Q: How does the starting nanobody sit on its target, a DUF2283 domain-containing protein from Methanobrevibacter?

Target: MQAFKLNYIYDYEYDLVDLTIKNDFKYLKSIEICKGIILDFDENYCPVAIEMISASKILGIDKKFLVSPDINMSISVNDDLIKLEINFTFVDNKLEQDVSIKQNIANNYGIPSIETLLSTA

Starting binder: QLQLVESGGGLVQAGGSMRLSCAASGTKTIYLMGWHRQAPGKQRELVARISRVTPKYDDSVKGRFTISRDNTKNTVYLQMNSLKVEDTAVYYCAAILPEDSTSGNDFNYWGQGTQVTVSS

The predicted pose of the binder on its target:
């Protein structure tokens, strides 16, 4: 099990979320987990970044809540599946709320088994 | 620190094609790479930008220009087709690192520029 801290960038104009680990890494490849969600791996097949396109629409929330959310993410890979869970936590009218994305896809990419936890600092 | 080196500019006839390249020196992961241009007496304007995989274009170049990126080489390319005289400008490569962005739109690193001249 690996754990990393994330840089979070929200491009308000284009509605893009970028999550990248704070550690240095050598990019290997990207996998589109589902429409608008792209997961990057480094040369050791560690998950290192996520890009979300049209993020407010995928999450079903107003763009203003993506300016400064707290994010927790888990990625679990075994021989059969790549499992992604992303939780966004934000404040609306002084109440803490969250939204989650869960995606499972077949591991047809030859990625070795790994479990990774990622969170914003 | 991070240095950006453009190549590929020059003279081309209208209707022609040209490809610009920009290599980033250093080992840091780059969030955004992009191309801006500045014609004489004009303000510098965004042409195209690309995250690790997602391109965005200014309306004036959509359908004619293609931005692409090789993340293993930290290199960005701009393929320019159907060039017009008004595309004449100095083209600048630019980048944002993930740790340096506060707004996601303010490029922090700039190349020296390469001249593109489109003759009629």
């Amino acid at each position: 099990m690996q754990a990393f801290k994330l840089n979070y960038i929200y491009d308000y104009e284009y509605d893009l979320v970028d999550l990248t680990i704070k550690n240095d890494f050598k990019y290997l490849k990207s996998i589109e987990i589902c429409k608008g969600i792209i997961l990057d791996f480094d040369e050791n097949y560690c998950p290192v970044a996520i890009e979300m396109i049209s993020a407010s629409k995928i999450l079903g929330i107003d763009k203003k809540f993506l300016v400064s959310p707290d994010i927790n993410m888990s990625i679990s890979v075994n021989d059969d599946l790549i499992k992604l869970e992303i939780n966004f936590t934000f404040v609306d009218n002084k109440l803490e709320q969250d939204v989650s994305i869960k995606q499972n896809i077949a591991n047809n990419y030859g990625i070795p088994s790994i479990e990774t936890l990622l969170s914003t600092a | 620190q991070l240095q950006l080196v453009e190549s590929g500019g020059g003279l081309v006839q209208a209707g022609g094609s040209m490809r610009l390249s920009c290599a980033a020196s250093g080992t840091k992961t780059i969030y955004l790479m992009g191309w801006h241009r500045q014609a004489p007496g004009k303000q510098r304007e965004l042409v195209a930008r690309i995250s690790r995989v997602t391109p965005k274009y200014d309306d004036s170049v959509k359908g004619r220009f293609t931005i692409s990126r090789d993340n293993t080489k930290n290199t960005v390319y701009l393929q320019m087709n159907s060039l017009k005289v008004e595309d004449t400008a100095v083209y600048y490569c630019a980048a944002i690192l993930p740790e340096d962005s506060t707004s996601g739109n303010d490029f922090n690193y700039w190349g020296q520029g390469t001249q593109v001249t489109v003759s009629s």

A: All structures and binding effects here come from computation, with nothing measured. Numbering is sequential along each chain, with no antibody scheme.

The binder lies mainly against the target's strands. In CDR2, R49 forms a salt bridge with target D11, R52 pairs with target D18 and D40, and S51 and T54 hydrogen-bond to target E51. CDR1, CDR3 and the framework add packing. Each variant is made from the best design so far, the incumbent, and compared with it.

Q: What's the verdict on R52→Y with P98→R?

A: Unfavourable, with weaker predicted binding. Binder R52 starts with its two salt bridges and a hydrogen bond to target T20, while P98 rests against target N7 and T20. The variant cannot be placed reliably, and this pairing doesn't show which substitution is responsible.

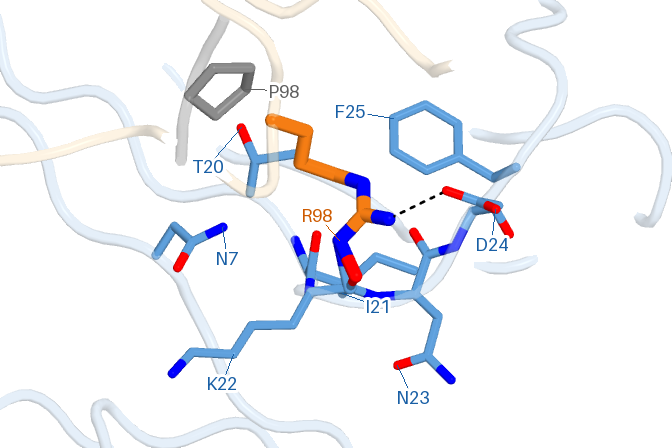
P98→R near target N7, T20 and F25, with the old side chain gray, the new one orange and target residues blue. These views use one predicted model apiece and draw its polar contacts as dashes; the text counts only contacts that most of the models share.

Q: Is binding preserved with R49→F and S103→L?

A: No, it's predicted to fall. Binder R49 pairs with target D11 and lies against Y14, whereas S103 in CDR3 only grazes target Y10. No dependable pose emerges. Losing the salt bridge is a plausible cause, though the two substitutions aren't separated.

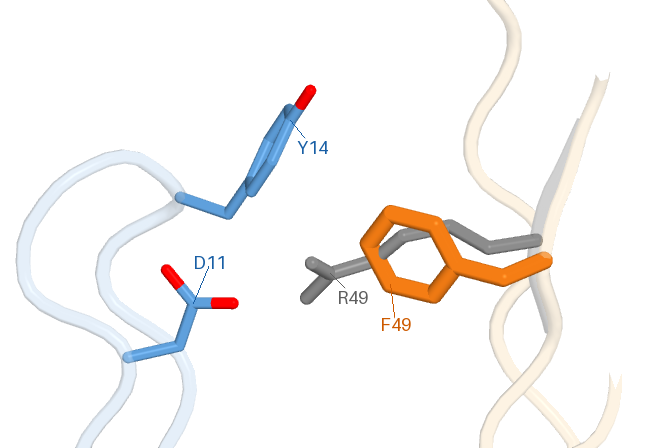
R49→F beside target D11 and Y14.

Q: Does S51→G enhance binding?

A: No, it reduces modelled binding and leaves the pose uncertain. Glycine lacks the hydroxyl that bonds to target E51, and it may also loosen CDR2.

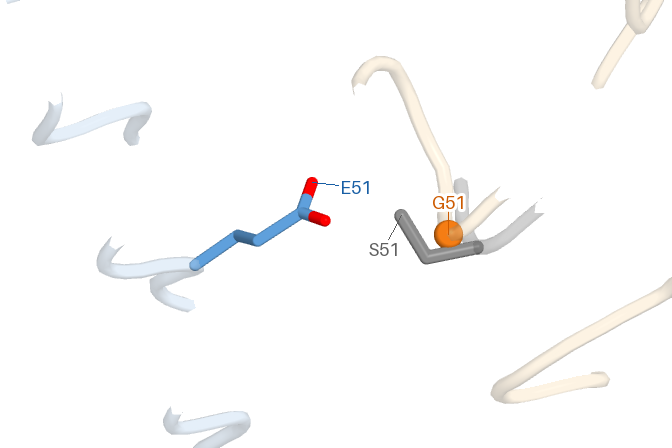
S51→G beside target E51.

Q: What's the verdict on K28→N with E99→H?

A: Neutral. Predicted binding is about the same, so neither is kept. Binder position 28, in CDR1, trades a faint contact with target D24 for faint ones with F25 and K26. Position 99, in CDR3, skims target N7 either way.

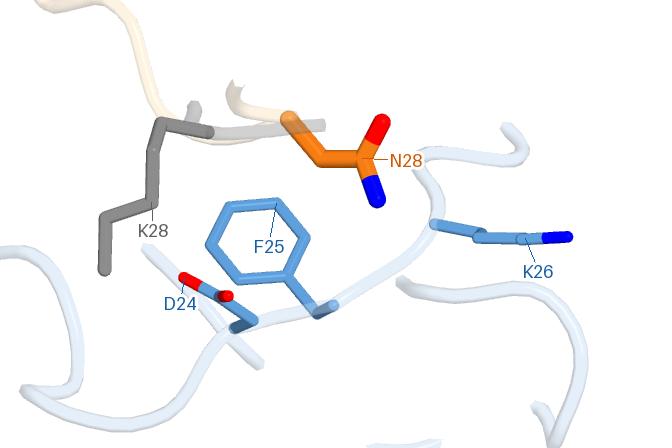
K28→N near target D24, F25 and K26.

Q: Is binding preserved in the Y31→K variant?

A: No, it's expected to weaken. This CDR1 tyrosine lies against target I9 and D18, and the lysine variant has no trustworthy pose. A positive charge might seem suited to the aspartate, but a flexible chain probably cannot replace the ring's packing.

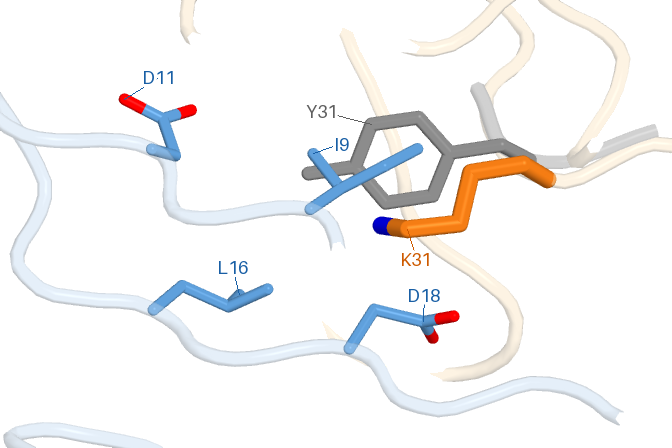
Y31→K among target I9, D11, L16 and D18.

Q: Does S103→R enhance binding?

A: No, computed binding is essentially unaltered. The serine just brushes target Y10, and arginine finds no lasting partner, so its charge apparently goes unused.

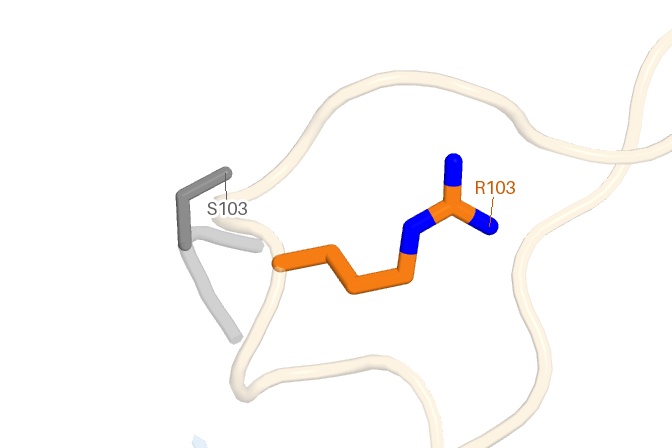
S103→R, with the old binder overlaid on the new pose and no target residue near enough to draw.

Q: What's the verdict on G104→Q?

A: Neutral, with predicted binding much as before. This CDR3 glycine sits at the fringe of target I9 and D11. Glutamine offers hydrogen-bonding groups but settles on nothing in the target.

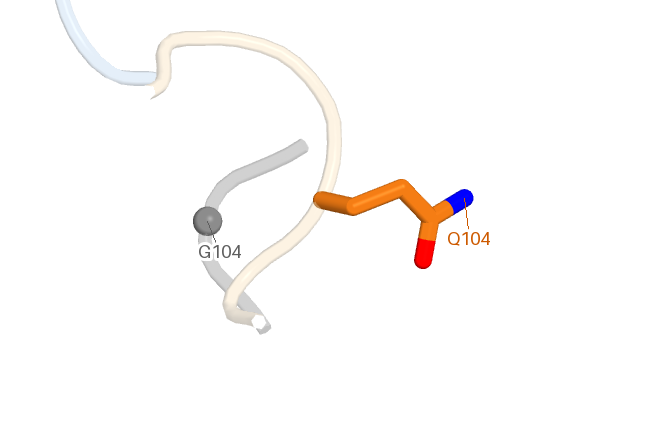
G104→Q, with the old binder superimposed on the new pose and no target residue within drawing range.

Q: Is binding preserved with R52→K?

A: No, the prediction is weaker, and the starting design remains the incumbent. Arginine's broad, flat end group engages target D18, D40 and T20 together. Lysine gives no reliable pose despite keeping the charge, which suggests that shape matters here.

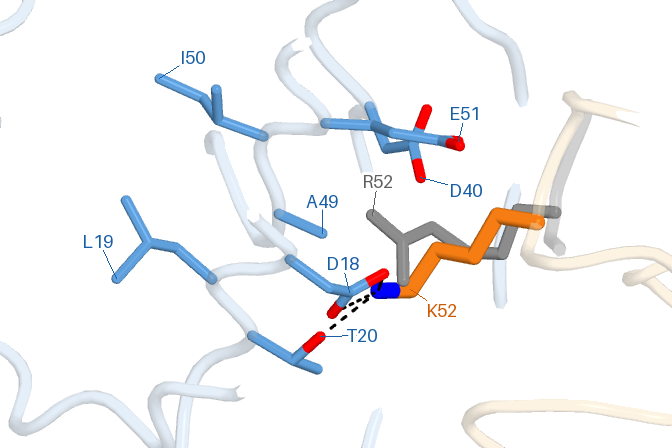
R52→K among target D18, T20, D40 and E51.

Q: Does K56→V enhance binding?

A: Yes, predicted binding improves greatly, and this becomes the incumbent. Both side chains lie against target Y14, but compact, nonpolar valine may suit that ring better than a long, charged lysine. Elsewhere in CDR2, R52 gains packing with target A49, and the backbones of R52 and V53 gain hydrogen bonds to target E51. The loop seems to seat more closely.

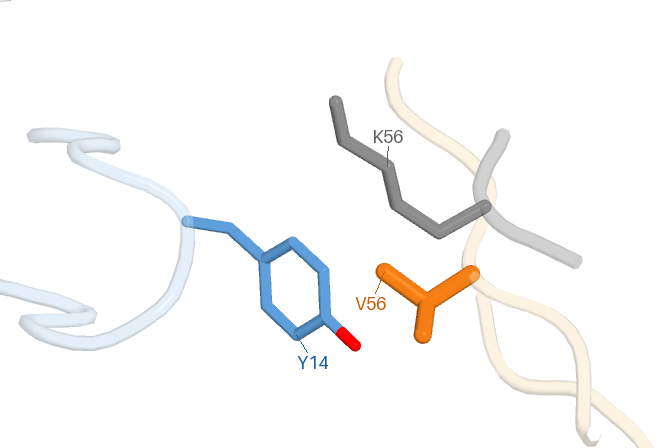
K56→V beside target Y14.

Q: What's the verdict on P98→L?

A: Neutral. Modelled binding hardly moves, so proline stays. Leucine covers the same target residues, N7 and T20. Changes elsewhere may cancel out: binder R52, for example, gains contact with target Y27 but loses its salt bridge to D18.

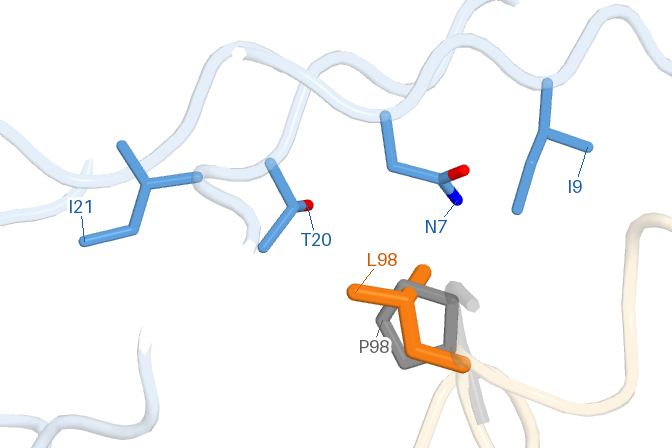
P98→L near target N7, I9 and T20.

Q: Is binding preserved in the E99→K variant?

A: No, it's sharply reduced in the prediction. Either side chain only skims target N7, so local contacts don't explain the size of the drop. Farther off, binder R52 gains packing with target D40 but loses A49 and its backbone bond to E51, while binder V53 leaves target I53.

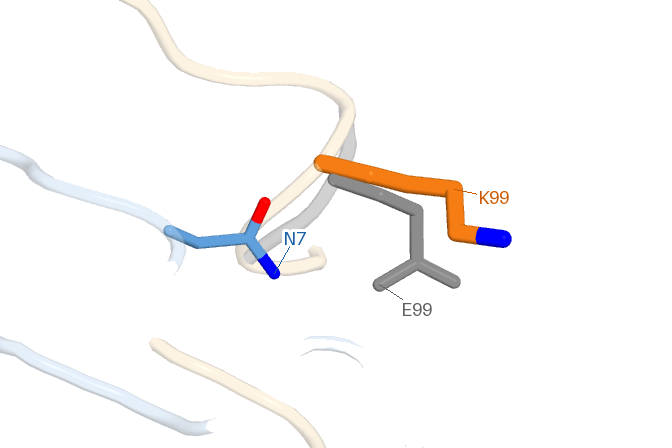
E99→K beside target N7.

Q: Does R52→Y alone enhance the incumbent's binding?

A: Yes, it enhances predicted binding and is carried forward with V56. The salt bridges to target D18 and D40 disappear, and tyrosine instead packs against target F25, Y27 and D40, keeping the backbone bond to E51. The pose shifts, and binder T29 gains hydrogen bonds to target D24 and the backbone of F25. Aromatic packing and a closer hold on that target loop appear to outweigh the lost charge pairs and some lost packing on the strands.

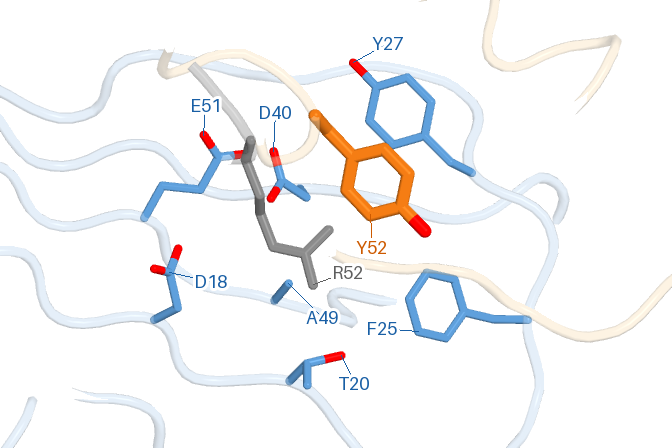
R52→Y among target D18, F25, Y27, D40 and E51.

Q: What's the verdict on G104→M?

A: Neutral by prediction, so it isn't kept. Where glycine scarcely reaches target I9, methionine spreads over I9, D11, L16 and D18. However, binder T29 loses its hydrogen bond and packing with target D24, so the gain may be offset across the interface.

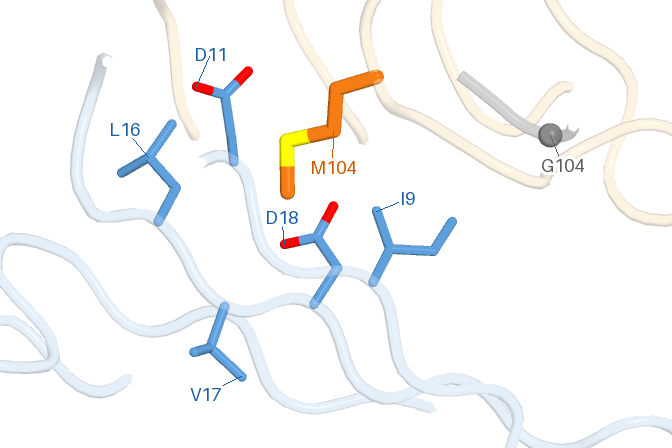
G104→M near target I9, D11, L16 and D18, with the old binder overlaid on the new pose.

Q: Is binding preserved with S51→L?

A: No, computed binding is reduced. Leucine lies against target D18 and E51 but cannot make serine's hydrogen bond to E51, and binder Y52 loses its backbone bond to that glutamate too. Together with the glycine result, this suggests a need for a small hydrogen-bond donor.

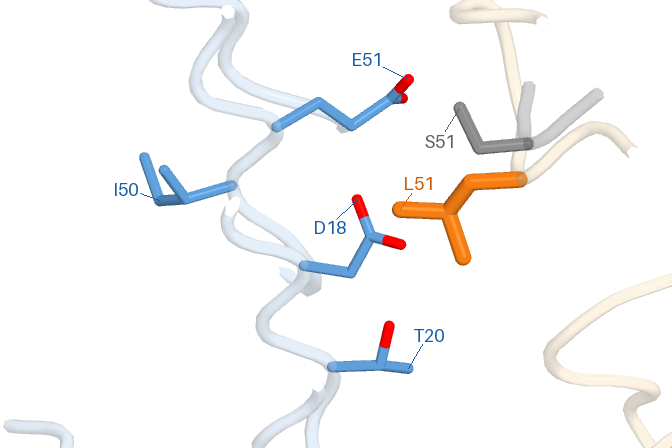
S51→L near target D18, T20 and E51.

Q: Does combining P98→L with S101→A enhance binding?

A: Yes, binding is predicted to strengthen, and both join the incumbent. Binder position 98 keeps target T20 and exchanges N7 for F25, a good nonpolar partner for leucine. S101 has no persistent contact in the preceding design, while alanine lightly touches target N7 and I9. Neither substitution can take sole credit, since the earlier, neutral P98→L variant has arginine at binder position 52.

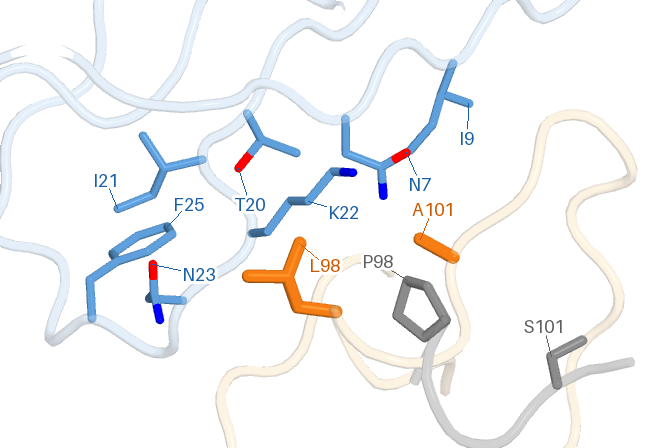
P98→L and S101→A near target N7, I9, T20 and F25, with the old binder overlaid on the new pose.

Q: What's the verdict on Y31→G?

A: Unfavourable, with weaker binding expected. The incumbent's tyrosine packs against target I9 and D18 and hydrogen-bonds to D18, whereas glycine holds no stable contact. Binder S51 also switches its hydrogen bond from target E51 to D18. As with lysine, removing the ring and its hydroxyl seems costly.

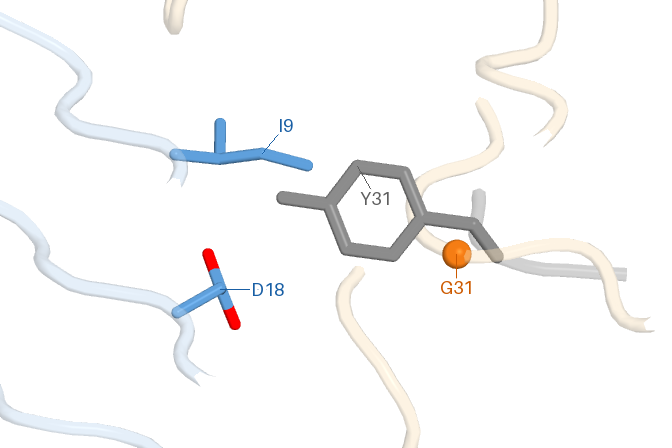
Y31→G beside target I9 and D18.

Q: Is binding preserved on reverting with Y52→R?

A: No, it's reduced in the model. Arginine regains the salt bridges to target D18 and D40 and the bond to T20, but of tyrosine's packing partners, F25, Y27, D40 and E51, it packs only against Y27. Binder T29 loses its bond to the target F25 backbone, and binder Y31 its bond to target D18. The charge pairs apparently don't cover those losses.

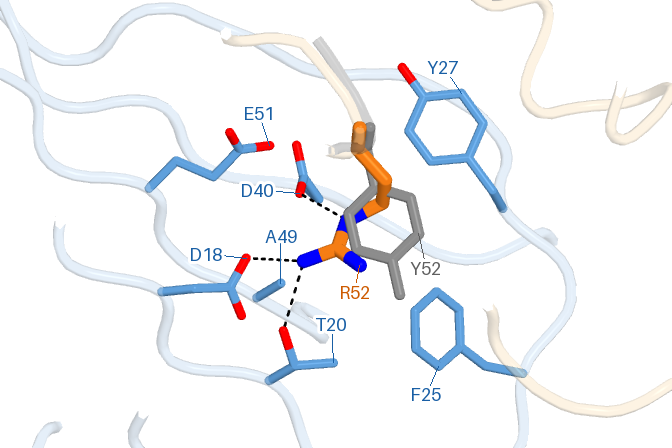
Y52→R among target D18, T20, F25, Y27 and D40.

Q: Does Y52→K enhance binding?

A: No, it lowers predicted binding. Lysine keeps tyrosine's packing partners, adds target A49, pairs with D18 and bonds to T20. Yet binder Y31 loses its bond to target D18, and binder V53 loses target S30 and its backbone bond to E51. Lysine may be making its contacts at its neighbours' expense.

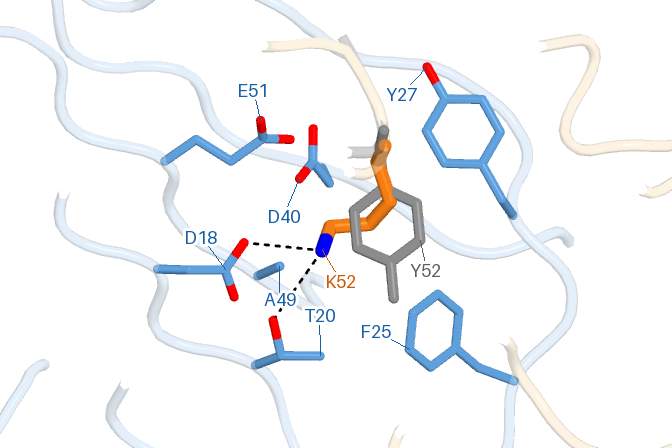
Y52→K among target D18, T20, F25, Y27 and E51.

Q: Which design comes out best overall?

A: The one carrying R52→Y, K56→V, P98→L and S101→A. Its interface is confidently modelled, and its predicted binding is far better than the start's.

Final binder: QLQLVESGGGLVQAGGSMRLSCAASGTKTIYLMGWHRQAPGKQRELVARISYVTPVYDDSVKGRFTISRDNTKNTVYLQMNSLKVEDTAVYYCAAILLEDATSGNDFNYWGQGTQVTVSS

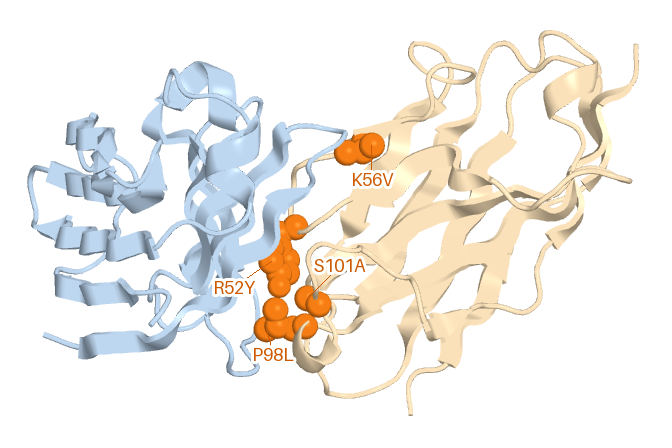
The whole final complex, with the target pale blue, the binder pale orange and side chains that differ from the start as orange spheres.

Q: What does this target want from a binder?

A: The predictions favour a CDR2 that combines packing with hydrogen bonds to target E51. That means valine at binder position 56 against target Y14, tyrosine at 52 against target F25 and Y27, and a small hydroxyl at 51, with binder V53 and T54 also bonding to the glutamate. In CDR1 they favour Y31 over target I9 and D18, while T29 holds the target loop at D24 and F25. Binder R49's salt bridge to target D11 looks worth keeping, and L98 and A101 are supported as a pair.

They disfavour glycine or leucine at binder position 51, glycine or lysine at 31, and lysine at 99. Larger side chains at 103 or 104 alone bring no clear predicted gain. Although the site is rich in acids, adding positive charge improves none of these variants, and at position 52 the predictions prefer tyrosine's ring to a salt bridge.